# A minibinder for a bacterial DUF721 domain-containing protein

The target is a bacterial DUF721 domain-containing protein.

Target sequence: MSRRSPLRQPIPVGEVLQKILKPADLRLTEQRARIRWAWEQAVAEQFKAQSRLVDYQRKILWIEVPSSLWMQELQFVKPQILANLNELLGSGVVNDLRFRIGTEKQAKC

Starting binder: SREAARRRFRRLYREVIRRAPPSLREKVELVYNFMEELYDVLNRLGVSDRDFYRVMNAFQAELEAIRDSL

Structure prediction before any mutation:
Amino acid sequence: MSRRSPLRQPIPVGEVLQKILKPADLRLTEQRARIRWAWEQAVAEQFKAQSRLVDYQRKILWIEVPSSLWMQELQFVKPQILANLNELLGSGVVNDLRFRIGTEKQAKC
Amino acid sequence: SREAARRRFRRLYREVIRRAPPSLREKVELVYNFMEELYDVLNRLGVSDRDFYRVMNAFQAELEAIRDSL
């Protein structure tokens, strides 16, 4: 089985994933990954540790923040963040950001 | 374990992103974010360990190929 070249072709991750995930789940996962990447580029460094992308549905990003003070800070810069996201992803991918207070951090360990 | 595979991938990512030229930086970051999203999805779907590690190993190999190209 010599499907790999000496240059290590881009991994056939898609072939592996197609055997494990339904096409719709794979497309959503790819979209969510690009949105997560874009979020990390679009938000200022000081907010990265104080915000967590928790969901993307119907073109709305849901962001958890640790307190109402951080929510106010992020609400203030929300138009800039949306503009940055639209530049990175194109228009029509993310229409809105919504914030909620959350403290459930340990579930990811 | 699954967490150990994730930690191994994150260590490789940190090595690769540190060395990546600007032309590869977006690709490396997207591969990383894709694996992180898949980690959560595969766990929620309850896939077997065999299928989980097949996916993780494919991502590990992709980053290793990028590292070796640097």
């Amino acid at each position: 089985m010599s499907r790999r070249s000496p240059l290590r072709q881009p991994i056939p991750v898609g072939e592996v994933l197609q055997k494990i995930l339904k096409p719709a789940d794979l497309r959503l996962t790819e979209q969510r990954a690009r949105i997560r990447w874009a979020w990390e580029q679009a938000v200022a460094e000081q907010f990265k540790a104080q915000s967590r992308l928790v969901d993307y549905q119907r073109k709305i990003l849901w962001i958890e923040v640790p307190s109402s003070l951080w929510m106010q800070e992020l609400q203030f810069v929300k138009p800039q963040i949306l503009a940055n996201l639209n530049e990175l992803l194109g228009s029509g991918v993310v229409n809105d950001l919504r914030f909620r207070i959350g403290t459930e951090k340990q579930a990811k360990c | 374990s699954r967490e150990a595979a994730r930690r191994r991938f994150r260590r490789l990512y940190r090595e690769v992103i540190r060395r990546a030229p600007p032309s590869l930086r977006e690709k490396v970051e997207l591969v990383y974010n894709f694996m992180e999203e898949l980690y959560d999805v595969l766990n929620r779907l309850g896939v077997s360990d065999r299928d989980f590690y097949r996916v993780m190993n494919a991502f590990q190999a992709e980053l290793e190929a990028i590292r070796d190209s640097l």

Nothing here has been assayed: all structures and effects on binding are computed predictions.

## Helix 3 and the target's N-terminal segment

The first design is D51V/F59I, in the binder's helix 3, where Asp51 rests against target Ile20 and Phe59 against target Val13. The prediction is that this is probably a worse binder, so the starting sequence remains the baseline. The variant cannot be placed reliably on the target, and neither substitution can be singled out.

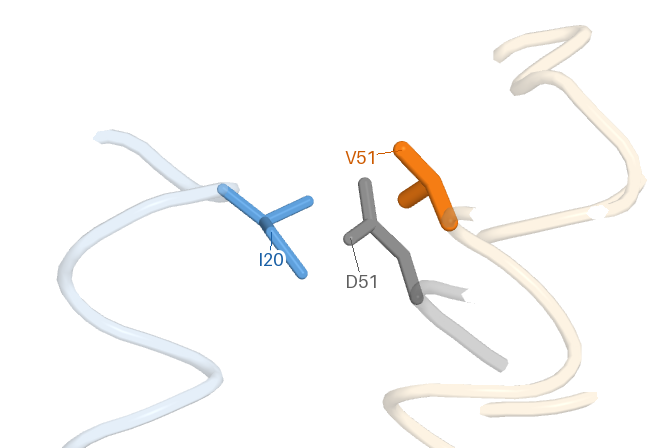
D51V beside target Ile20, with the old side chain gray, the new one orange and the target blue. Each close-up shows one of several predicted models, with close polar atoms joined by dashes; the discussion ignores those that don't recur across predictions.

In A61Q/A65L, Ala61 only grazes target Arg4 and Ile11, and Ala65 has no consistent partner. The predicted interaction with the target is essentially unaffected. Leu65 reaches target Pro10 while Gln61 finds no lasting contact, apparently an exchange of little value.

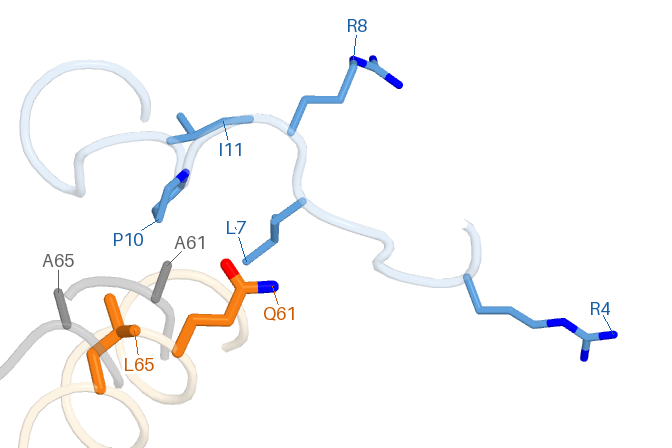
A61Q/A65L with target Arg4, Leu7, Arg8, Pro10 and Ile11.

## The Trp37 patch and the neighboring helix faces

N33Y replaces an asparagine in binder helix 2 that lies against target Arg36 and Trp37. Relative to the baseline, it makes the modelled interaction far stronger, and this design becomes the baseline. Tyr33 keeps both neighbors and adds target Ala33 and Glu40. Its ring likely covers more of this helical surface than a short amide can, burying nonpolar atoms of the tryptophan and the long charged side chains.

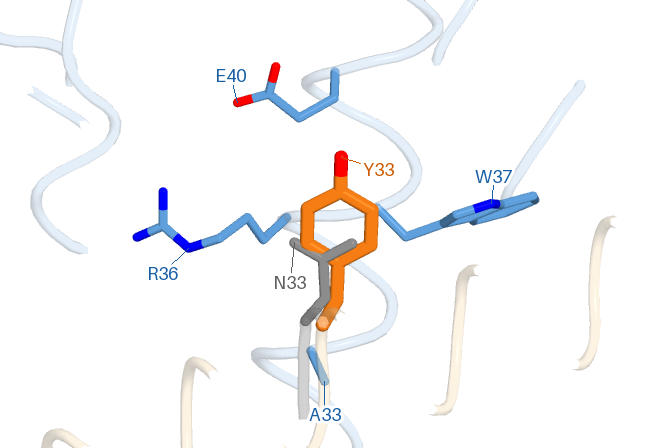
N33Y among target Ala33, Arg36, Trp37 and Glu40.

R54N removes a positive charge in helix 3 that sits close to target Lys19. Its computed effect on binding is neutral. Asn54 just brushes target Val16, and relieving the like-charge pairing seems to buy little.

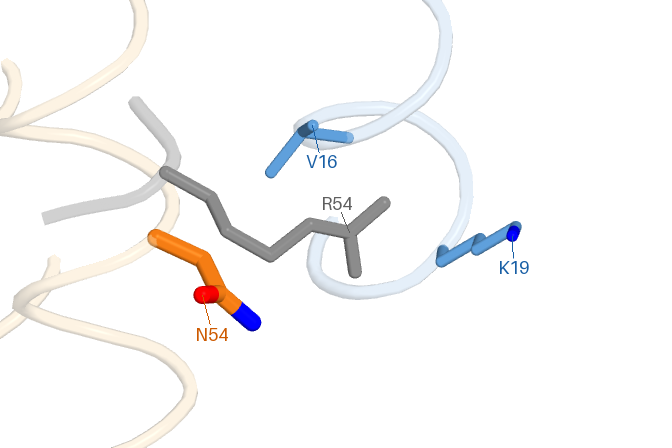
R54N near target Val16 and Lys19.

E62D/D68T shortens Glu62, which leans on target Val13, and replaces Asp68, which has no regular contact. By prediction, this is probably a neutral change. Asp62 scarcely reaches the valine, suggesting that the original contact contributes little.

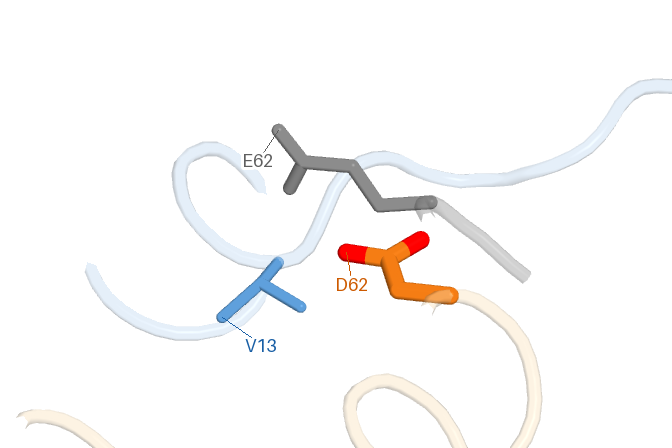
E62D beside target Val13.

E37K/A61G alters Ala61, now without a stable partner, and Glu37, which contacts target Arg32 and Ala33 and forms salt bridges to target Arg32 and Arg36. The predicted interaction suffers badly, and no reliable complex emerges. Lysine would be expected to repel both arginines, though glycine could also destabilize helix 3.

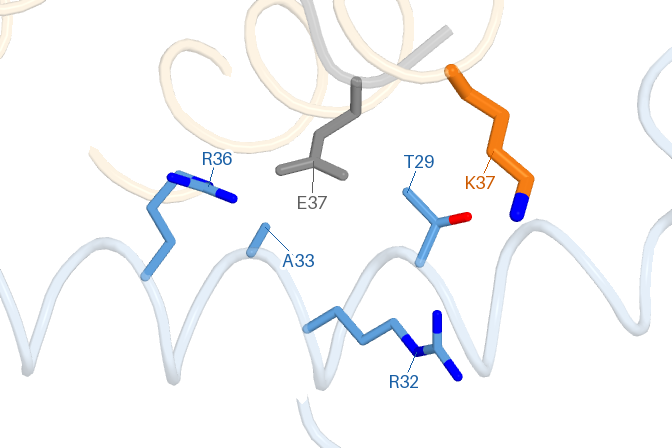
E37K with target Thr29, Arg32, Ala33 and Arg36.

V41A trims a helix 2 valine that lightly touches target Leu21 and Thr29. Against the baseline, modelled binding is neither stronger nor weaker. Ala41 still grazes the threonine, and binder Leu42 now meets the leucine, perhaps compensating.

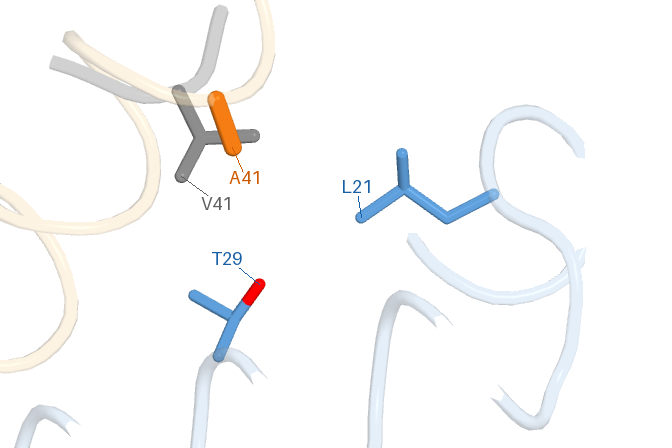
V41A near target Leu21 and Thr29.

Y33G removes the ring lying across target Ala33, Arg36, Trp37 and Glu40. The predicted effect is strongly detrimental. Gly33 retains only a glancing contact with target Ala33. Lost packing is the likely cause, consistent with tyrosine's advantage over asparagine, and glycine's flexibility may add to the cost.

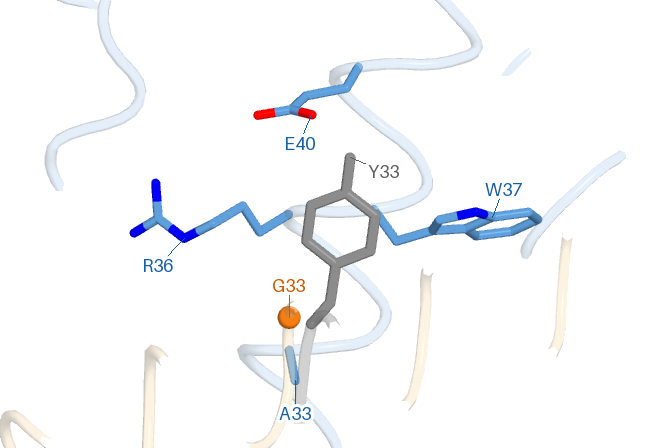
Y33G with target Ala33, Arg36, Trp37 and Glu40.

## The C-terminal stretch of helix 3

R67V, still on the N33Y baseline, replaces an arginine with no persistent target contact. It is computed to be probably neutral. Val67 finds no partner either, as expected for a position outside the interface.

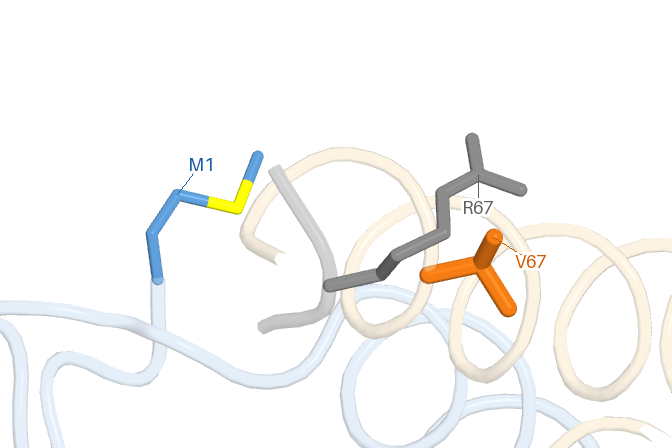
R67V with target Met1.

E62F puts an aromatic ring in place of the glutamate beside target Val13. The modelled interaction is about the same. Phe62 settles against target Ile11 instead, so the added hydrophobic bulk seems merely to trade one contact for another.

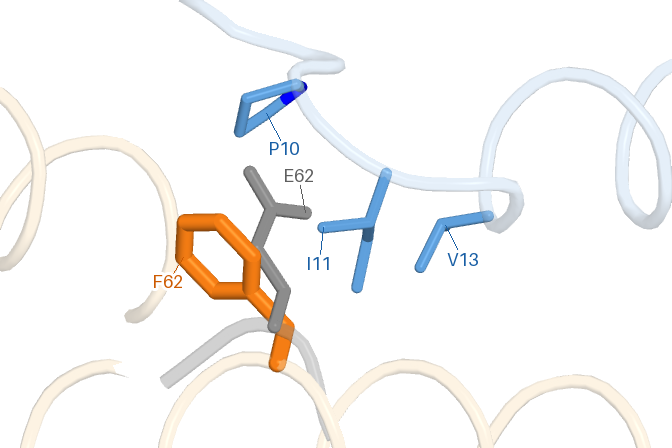
E62F with target Pro10, Ile11 and Val13.

D68N takes the charge off an aspartate that does not engage the target. Relative to the baseline, predicted binding neither rises nor falls. Asn68 stays unengaged. Elsewhere, binder Arg10 gains a hydrogen bond to the backbone of target Lys108, with no evident benefit.

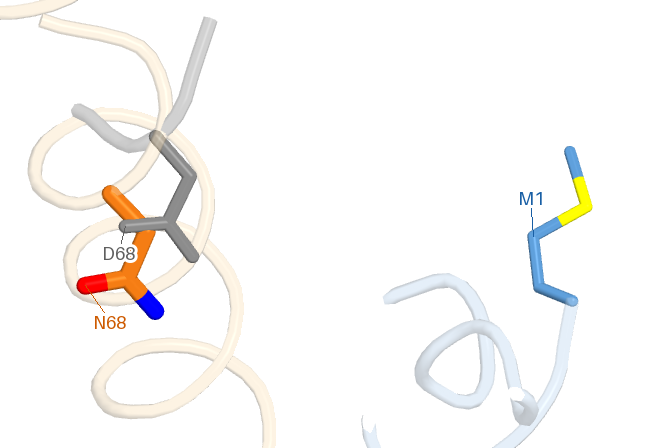
D68N with target Met1.

## Around the rim of the interface

R10I/E29R changes Arg10 in helix 1, which touches target Cys109, and Glu29 in helix 2, which lies against target Trp37 and hydrogen-bonds to it. The computed effect on binding is severely detrimental. Ile10 loses its contact, Arg29 only skims the tryptophan, and binder Glu37 loses its salt bridge to target Arg32. Binder Arg54 also moves away from target Lys19. Arginine cannot accept a hydrogen bond from the indole as glutamate can, which makes E29R the likelier culprit, although it is not tested alone.

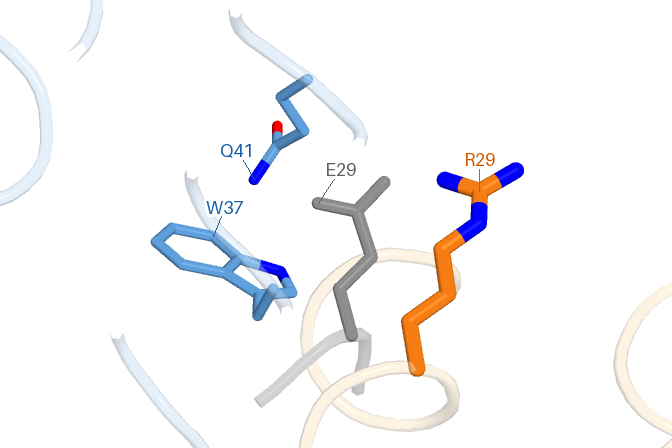
E29R beside target Trp37 and Gln41.

E64Q/R67W changes two helix 3 residues that lack regular partners on the target. The prediction is for a probably neutral change. Neither new side chain makes lasting contact, so even a large ring seems to offer nothing here.

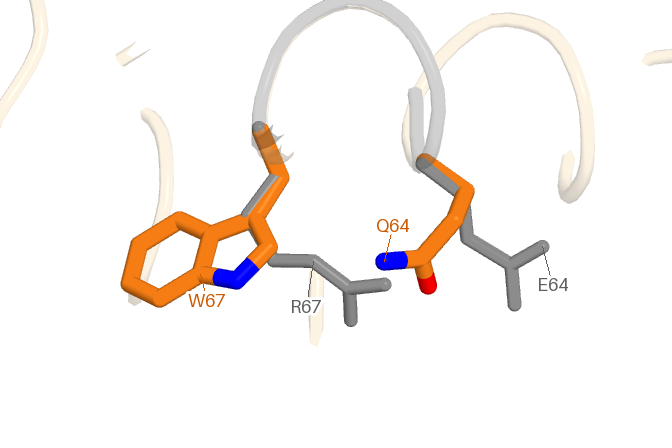
E64Q/R67W, with the old binder laid onto the new pose and no target residue close enough to draw.

R10K/R54Q replaces the arginines next to target Cys109 and Lys19, respectively. The variant's expected interaction with the target is unaffected. Lys10 lets go of the cysteine, while Gln54 rests on target Val16. These changes may be minor, or may cancel.

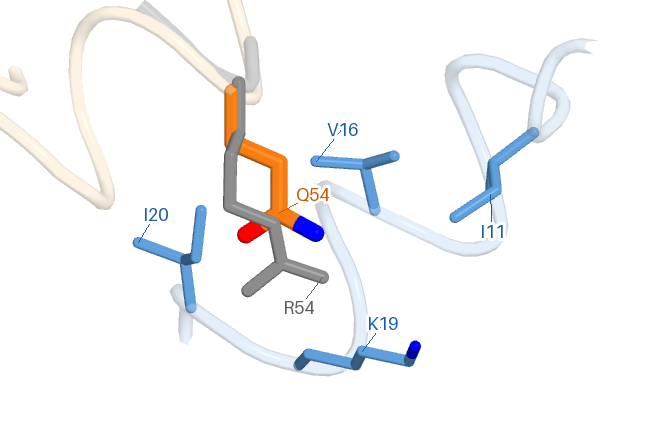
R54Q with target Ile11, Val16, Lys19 and Ile20.

## The Val13 and Leu17 surface

A58D/F59V alters two residues that both sit against target Val13. Compared with the baseline, it leaves predicted binding about level. Asp58 grazes target Gly14, Val59 has no consistent contact, and binder Arg54 shifts from target Lys19 to Val16. The Phe59 ring thus looks dispensable in this background, which hints that D51V drives the loss in the first design, though that design lacks Tyr33.

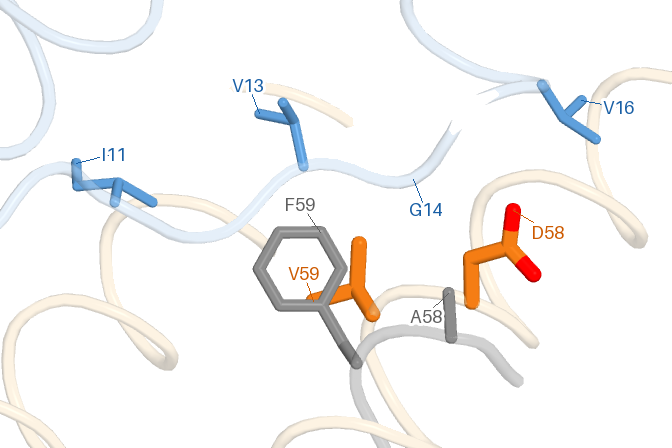
A58D/F59V with target Ile11, Val13, Gly14 and Val16.

L38S/R54A shrinks Leu38, which nestles against target Leu17 and Thr29, and Arg54, the neighbor of target Lys19. The predicted effect is favorable, and both substitutions join N33Y in the baseline. Ser38 keeps only light contact with the leucine's partners, Ala54 brushes target Val16, and binder Glu37 now also presses against target Arg36. A small resettling of helix 2 may help, but the contacts do not clearly explain the gain. Charge relief alone is unlikely, since the Asn54 and Gln54 designs are neutral.

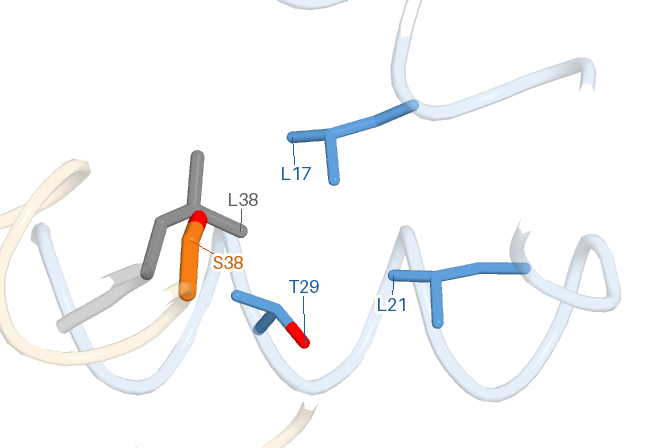
L38S with target Leu17, Leu21 and Thr29.

## Helix 2 along the target's Arg32 to Trp37 stretch

E26Q/D68T neutralizes Glu26, which lies against target Trp37, and the unengaged Asp68. As modelled, this is probably a neutral change. Gln26 keeps the tryptophan contact and Thr68 stays free, so position 26 apparently does not need its charge.

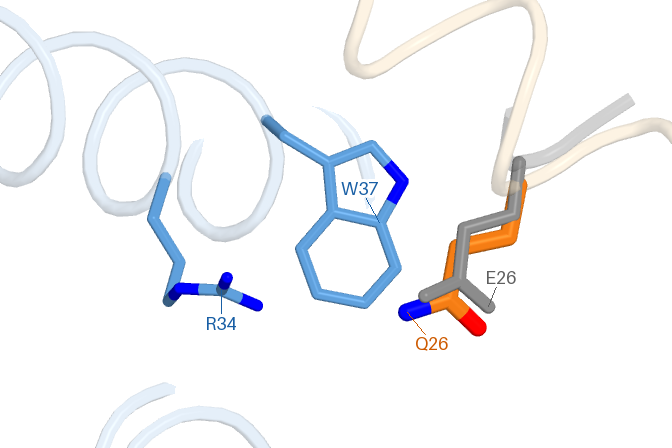
E26Q near target Arg34 and Trp37.

L30M/E37H replaces Leu30, which contacts target Arg34 and Trp37, and Glu37, which rests on target Ala33 and bridges target Arg32 and Arg36. The predicted interaction suffers. Met30 keeps its neighbors and adds target Ala33, which binder Phe34 loses. His37 touches target Arg32 and Ala33 and hydrogen-bonds to that arginine's backbone, but both salt bridges are gone. Their loss is the likely cause, in keeping with the Lys37 design, though both come with a second substitution.

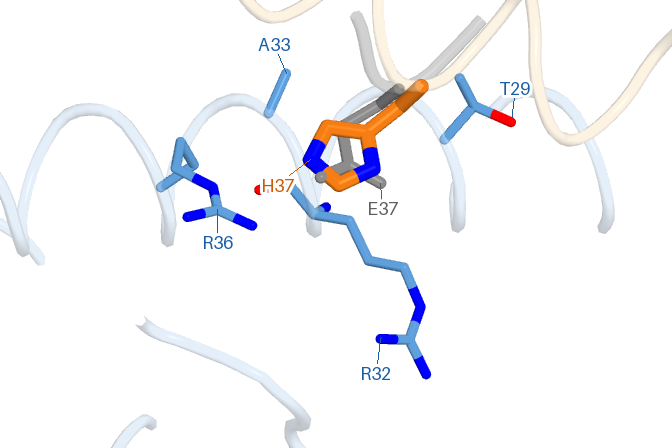
E37H with target Thr29, Arg32, Ala33 and Arg36.

## The interface as a whole

The best design overall is N33Y/L38S/R54A, predicted to bind far better than the start, with a confidently modelled interface.

Final binder: SREAARRRFRRLYREVIRRAPPSLREKVELVYYFMEESYDVLNRLGVSDRDFYAVMNAFQAELEAIRDSL

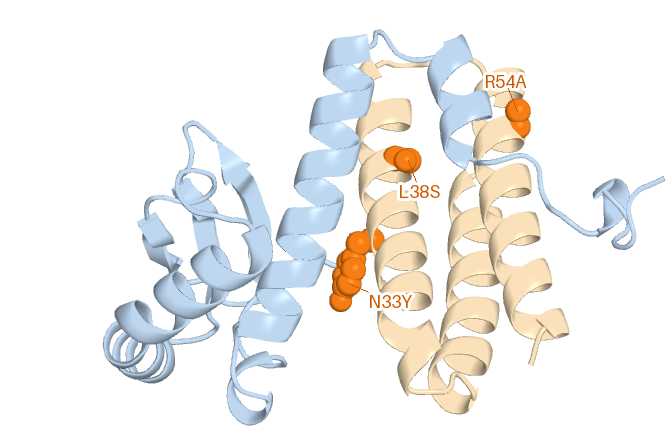
The final complex, with the target pale blue, the binder pale orange and the side chains that differ from the start as orange spheres.

The predictions favor a binder whose helix 2 covers the target helix around Trp37. The clearest preference is for tyrosine at binder position 33, spanning target Ala33, Arg36, Trp37 and Glu40. Paired substitutions also point to glutamate at 37, facing target Arg32 and Arg36, and a hydrogen-bond acceptor such as glutamate at 29, facing target Trp37. Binder Leu30 and Phe34 supply hydrophobic contact, the latter reaching target Val13, Leu17 and Leu26, although it is never varied.

In helix 3, binder Asp51, Val55, Ala58 and Phe59 cover target Ile20, Leu17 and Val13. Asp51 is prudent to keep, while 58 and 59 tolerate at least one joint change. Small side chains at 38 and 54 are favored together, and the substitutions tried from 61 to 68 bring no predicted gain. Above all, the predictions argue against stripping the ring from 33 or giving up the acids at 29 and 37, especially for a positive charge.